# A nanobody against a helix-turn-helix protein from Ruminiclostridium cellobioparum

Target helix-turn-helix protein: MSTKNKLKANINGKQIKIRLIELGMSQVDLARATGASKHYINHIISGYRSGYKYREAIEKVLGIKSE

Starting nanobody (VHH): QVQLVESGGGLVQAGGSLRLSCAVSGRPFAAFTFGWFRQAPGKEREFVAGITNLEDTTYVADSAKGRFTISRDNAKNSVYLQMDSLKPEDTALYYCAARLEAGKTGYLPESELEYWGQGTQVTVSS

A model of the two together, with the target as the first chain:
């Protein structure tokens, strides 16, 4: 199978929290802007999920880069 | 507070071109899907073009297709409407509008927009 799914960087939940505060955005706002559920965003922030599925959308919306 | 400020309107002769700009402040620009709407005197406001926040997918209304191009520049927190081959019937007040939502197609029903600019006047003389 393709190596495309190998070693994509995990999203740092602490970085997301800090960025949301800096931007005046809620987790609900991030969910709306990325198309993810509020529940999924919460799990990424808590470290329960890697955030792999929405990483690019989250990075674009928040103006952050993993790695 | 989210603010949208349009600029670039003016008087232009038929066949000419104008580029409208919409500057965004208050919330992260990349979170917004944007649209341009216009309202001519005595007419209802109509959708002109839209652009999504994640994929930059665009949709242009039939009346403007082939003549108008919507784009965005995240570095400048701005949305643009390039208007070419202008006609007198393009005369209208042009509004930038936005919602904080992942869009799929770039089409935006007016009722779904959360934020609106004050408008910039475009007048096309024959």
């Amino acid at each position: 199978m393709s190596t495309k799914n190998k070693l994509k960087a995990n999203i740092n939940g602490k970085q997301i929290k800090i960025r949301l505060i800096e931007l005046g955005m809620s987790q609900v706002d991030l969910a709306r802007a990325t198309g993810a559920s509020k529940h999924y965003i919460n799990h990424i922030i808590s470290g329960y999920r890697s955030g792999y599925k929405y990483r690019e959308a989250i990075e674009k919306v928040l103006g952050i880069k993993s790695e | 507070q989210v603010q949208l400020v349009e600029s670039g309107g003016g008087l232009v002769q038929a066949g000419g071109s104008l580029r409208l700009s919409c500057a965004v402040s208050g919330r992260p620009f990349a979170a917004f899907t944007f649209g341009w709407f216009r309202q001519a005197p005595g007419k209802e406001r109509e959708f002109v073009a839209g652009i999504t926040n994640l994929e930059d997918t665009t949709y242009v209304a039939d009346s403007a297709k082939g003549r108008f191009t919507i784009s965005r520049d995240n570095a400048k927190n701005s949305v643009y409407l390039q208007m070419d081959s202008l006609k007198p019937e393009d005369t209208a007040l042009y509004y930038c509008a936005a919602r904080l939502e992942a869009g799929k197609t770039g089409y935006l029903p007016e009722s779904e927009l959360e934020y609106w600019g004050q408008g910039t006047q475009v007048t096309v003389s024959s």

The site comprised the target's helical residues I21, E22, L23, D29, R32, A33, T34, A57, K60 and V61, with loop residues G24, M25 and G35. At the start, the binder's CDR1 lay against target L23, M25, D29 and K60. CDR2 reached A33, T34, A57 and K60, while CDR3 gathered around R32.

Residues are numbered sequentially along each chain, with no antibody numbering scheme. All structures and binding effects here came from computation, not measurement.

## Step 1: N53H

Introduced into the starting binder, N53H was a large setback for predicted binding. In CDR2, N53 had hydrogen-bonded to the backbone of target A33. The histidine variant could not be placed reliably on the target, perhaps because a bulkier ring could not reproduce the small amide's geometry.

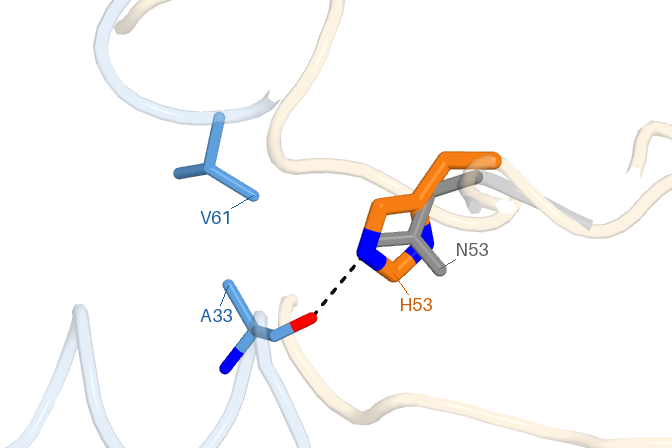
N53H near target A33 and V61, with the old side chain in gray, the new one in orange and target residues in blue. The close-ups each come from a single predicted structure, whose polar contacts are dashed; the description keeps to bonds found in a majority of the models.

## Step 2: L54Q and A102I

With L54Q and A102I, the binder was predicted to bind far more weakly than the running best. L54 in CDR2 had rested against target T34 and A57, its backbone hydrogen-bonded to K60. A102 in CDR3 had touched T34 and shared a backbone hydrogen bond with target R32. No dependable binding mode emerged. Added polarity at 54 or added bulk at 102 could have been responsible.

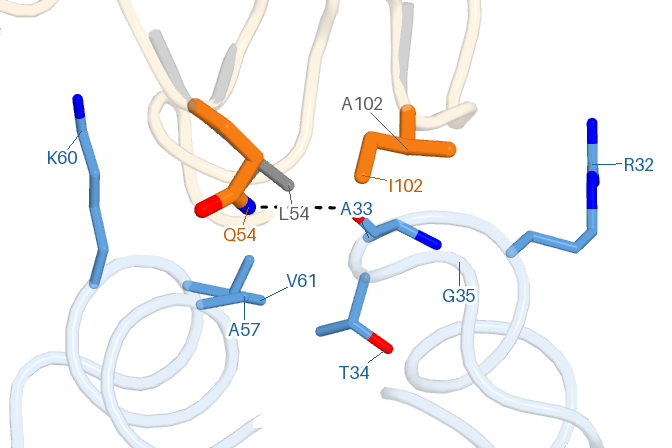
L54Q and A102I beside target R32, T34, A57 and K60.

## Step 3: D56E and G103R

Together, D56E and G103R boosted predicted binding. The longer acid in CDR2 kept the salt bridge to target K60, and CDR3 position 103 had no lasting target contact as either residue. Elsewhere, binder E101 lost its salt bridge to target R32, and binder R99 came near that like charge. These contacts did not explain the gain. Both substitutions were carried forward.

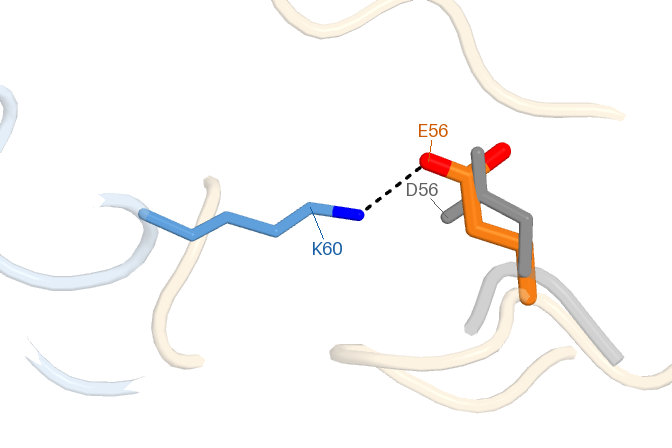
D56E beside target K60.

## Step 4: L100R

Variant L100R was predicted to be strongly affinity-lowering. In CDR3, L100 had lain across target D29, R32 and A33, with a backbone hydrogen bond to R32. The arginine variant had no trustworthy placement. Although arginine might have paired with D29, it probably suited this spot less well than a compact, nonpolar leucine, especially with positive R32 alongside.

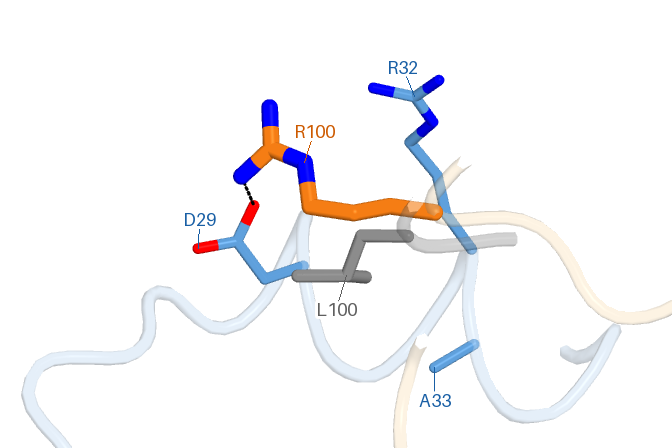
L100R beside target D29, R32 and A33.

## Step 5: F32Y

Judged against the running best, the F32Y variant's modelled hold on the target was neither firmer nor looser. This CDR1 position made no persistent target contact with either ring, so the added hydroxyl apparently had little to act on. F32 was retained.

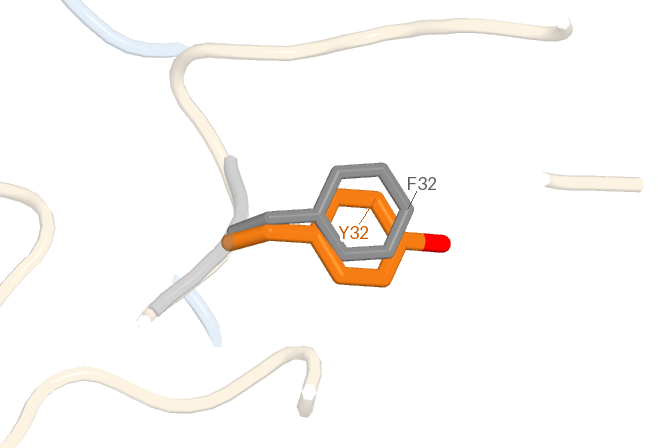
F32Y, with no target residue close enough to be drawn.

## Step 6: R99S

R99S was a setback for predicted binding. Serine removed the CDR3 positive charge near target R32, which it only grazed, and binder E101 regained its salt bridge. However, binder L100 lost its nonpolar contact with target A33, and its backbone hydrogen bond shifted from R32 to A33. That rearrangement may have outweighed the charge relief. R99 stayed.

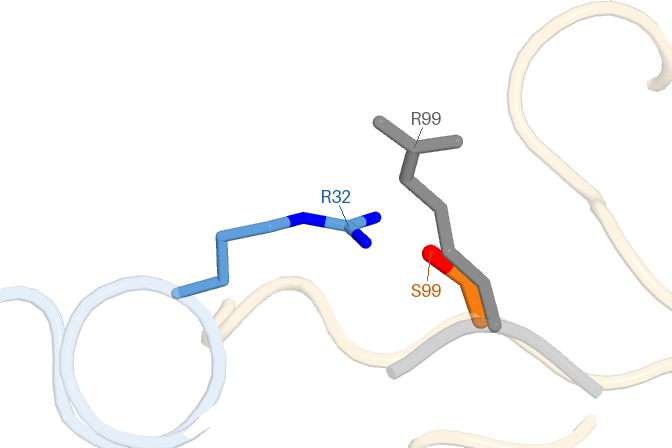
R99S near target R32.

## Step 7: E114L

The E114L binder was expected to bind about as strongly as the running best. E114 in CDR3 had formed a salt bridge with target R32, whereas leucine made no stable contact. Binder L100 also lost its hydrogen bond to R32, while R99 no longer sat near that residue. Either the losses were offset by less repulsion, or the bridge contributed little. E114 was kept.

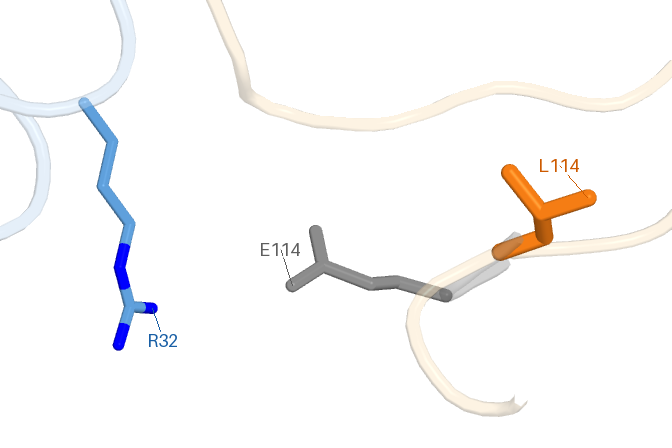
E114L near target R32.

## Step 8: E101G

In this binder, E101G reduced predicted binding. Both glutamate and glycine only brushed target R32 and A33, but the neighbouring binder residue A102 lost its contact with target T34. Glycine may have made this stretch of CDR3 too flexible to seat A102. The substitution was dropped.

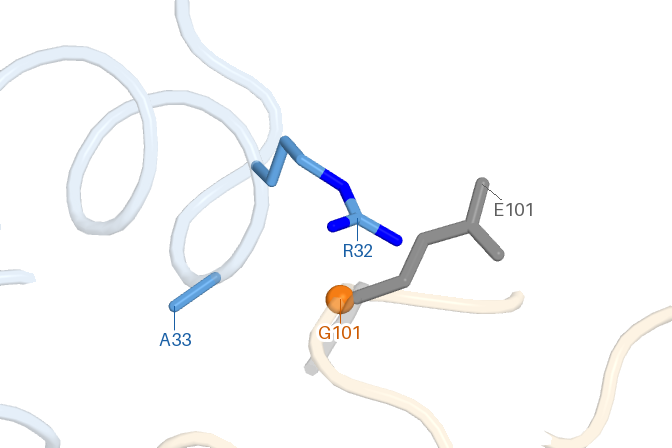
E101G near target R32 and A33.

## Step 9: N53I

Variant N53I was modelled as sharply affinity-lowering. In the running best, N53 hydrogen-bonded to the backbone of target A33, and its own backbone bonded to K60. With isoleucine, whose side chain cannot form hydrogen bonds, the complex could not be modelled with confidence. Taken with N53H, this suggested a need for both asparagine's small size and its polarity.

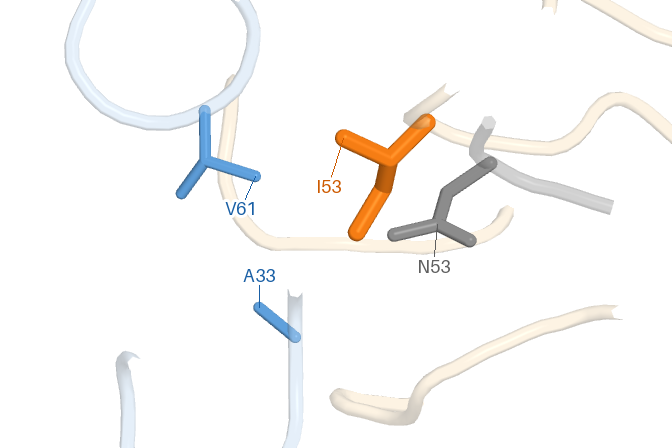
N53I near target A33 and V61.

## Step 10: L54D and L100V

With L54D and L100V, the predicted hold on the target was far looser than that of the running best. L54D put a charge where leucine had covered target T34 and A57, while L100V shortened the side chain that had spanned target D29, R32 and A33. No reliable arrangement was found. Either change could have cost nonpolar contact, and the pairing did not separate their effects.

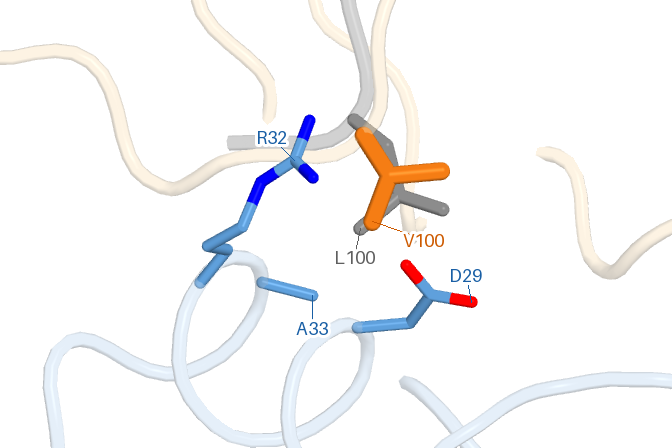
L100V beside target D29, R32 and A33.

## Step 11: L100E and E101A

Introduced together, L100E and E101A were a setback for computed binding. E100 gave up leucine's contacts and brought a negative charge near target D29, a likely source of repulsion. A101 settled against target R32, but binder A102 lost contact with T34, as it had with E101G. Either substitution could have contributed, and neither was kept.

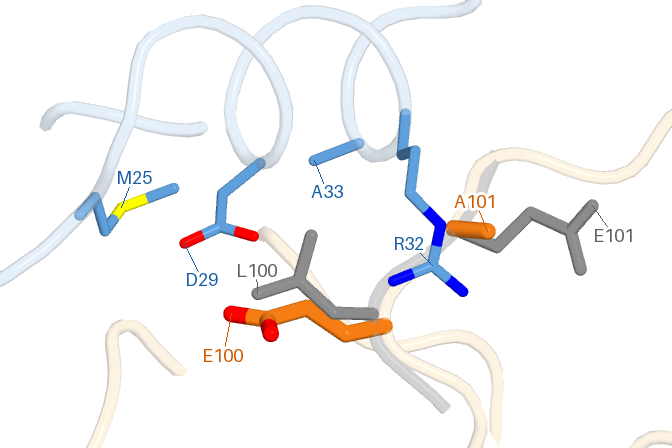
L100E and E101A near target M25, D29, R32 and A33.

## Step 12: P28A

The P28A binder was predicted to bind more strongly than the running best. In CDR1, proline had touched target L23 and M25, and alanine kept only M25. Binder A31 gained contact with M25, while A30 left target K60. Removing the rigid proline ring may have let the loop settle around the methionine. P28A was carried forward.

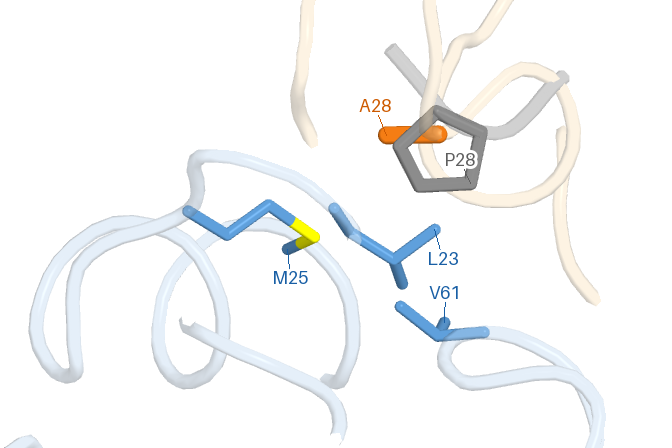
P28A near target L23, M25 and V61.

## Step 13: R99L

R99L boosted modelled binding. Leucine made only a glancing contact with target R32 but removed the like charge beside it, and binder E101 recovered its salt bridge. Binder L100 no longer leaned on R32, though it kept its backbone hydrogen bond and its contact with A33. Serine had also removed the charge and fared worse, so leucine's nonpolar bulk may have helped support the loop. R99L joined the running best.

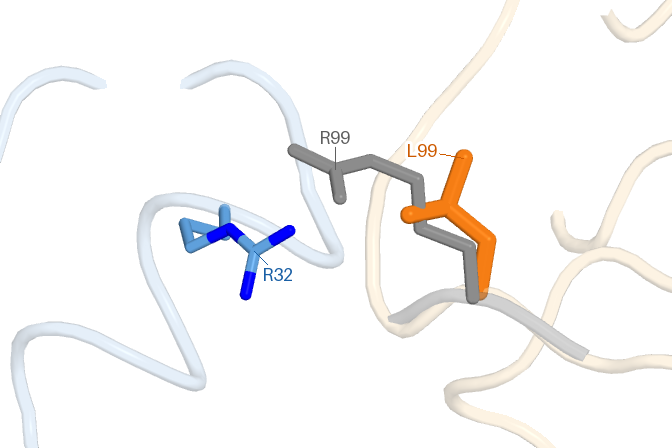
R99L near target R32.

## Step 14: E56D

Variant E56D, a return to the starting residue, was predicted to be affinity-preserving. Both acids formed the salt bridge with target K60, so side-chain length seemed to matter little. This hinted that G103R had contributed in step 3, although the binder had changed since then. E56 remained.

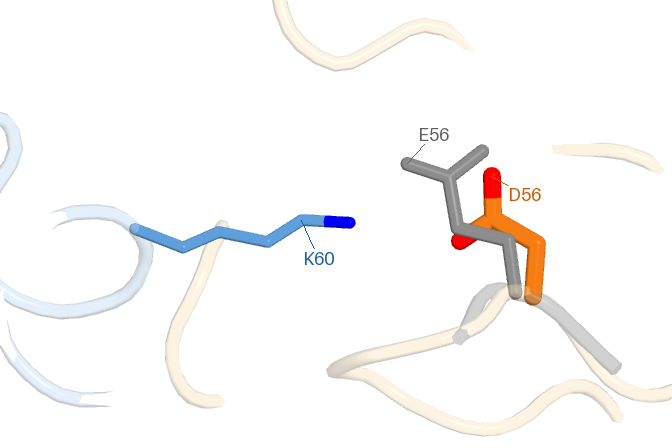
E56D beside target K60.

## Step 15: E101R

The E101R variant's computed hold on the target was about as firm as that of the running best. A salt bridge with target R32 gave way to a like-charge pairing, so the contacts did not explain the tolerance. Alongside E101G, the result suggested that having a substantial side chain mattered more here than its charge. E101 was retained.

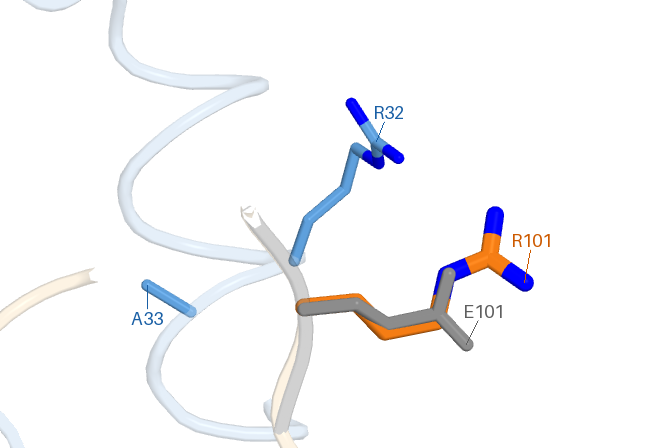
E101R near target R32 and A33.

## Step 16: A30V and L100T

A30V with L100T was a large setback for predicted binding. In CDR1, V30 kept alanine's contact with target V61 and added K60. T100 held on to target D29 and the backbone hydrogen bond to R32, but lost A33. CDR1 also shifted: R27 traded target E22 and L23 for M25 and a salt bridge with D29, while A28 moved from M25 to L23. The loss at A33, the shifted loop or both may have been responsible. Neither substitution was kept.

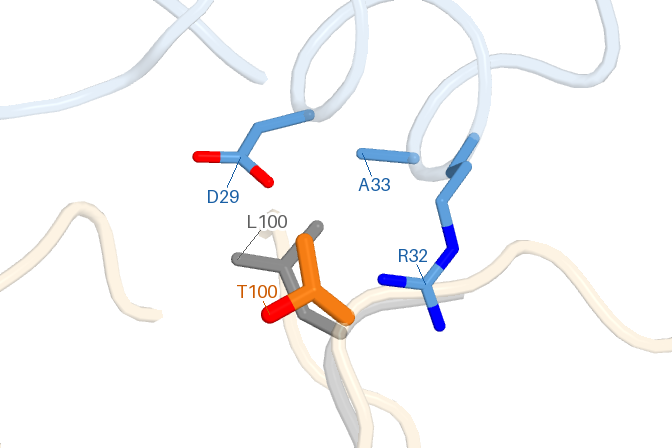
L100T beside target D29, R32 and A33.

## The resulting design

The best design was that of step 13, carrying P28A, D56E, R99L and G103R. It was predicted to bind far better than the starting nanobody, with a confidently modelled interface.

Final sequence: QVQLVESGGGLVQAGGSLRLSCAVSGRAFAAFTFGWFRQAPGKEREFVAGITNLEETTYVADSAKGRFTISRDNAKNSVYLQMDSLKPEDTALYYCAALLEARKTGYLPESELEYWGQGTQVTVSS

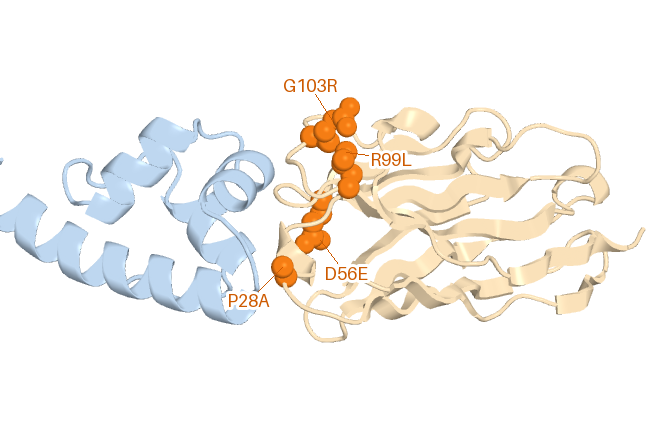
The whole final complex, with the target in pale blue, the binder in pale orange and side chains that differ from the start as orange spheres.

## What this target wants from a binder

The predictions favored a close fit around target R32, A33 and T34. Binder position 53 did best with asparagine, bonded to the A33 backbone, and position 100 with leucine across D29 and A33. Every variant that replaced either fared worse, although only arginine was tried alone at 100. Leucine at 54 and alanine at 102 covered T34 and made backbone hydrogen bonds, but were only ever changed alongside other residues.

In CDR1, the predictions favored alanine over proline at 28, with A28 and A31 against target M25, A30 against V61 and R27 reaching E22 and L23. Either acid at binder position 56 served target K60. Near target R32, leucine at binder position 99 was preferred to arginine or serine, while the salt bridges from E101 and E114 each appeared dispensable. R103 was favored only as part of a pair.

The changes to avoid, on these predictions, were histidine or isoleucine at 53, serine at 99, glycine at 101 and arginine at 100. Other charged or shorter residues at 100, and polar ones at 54, also looked risky.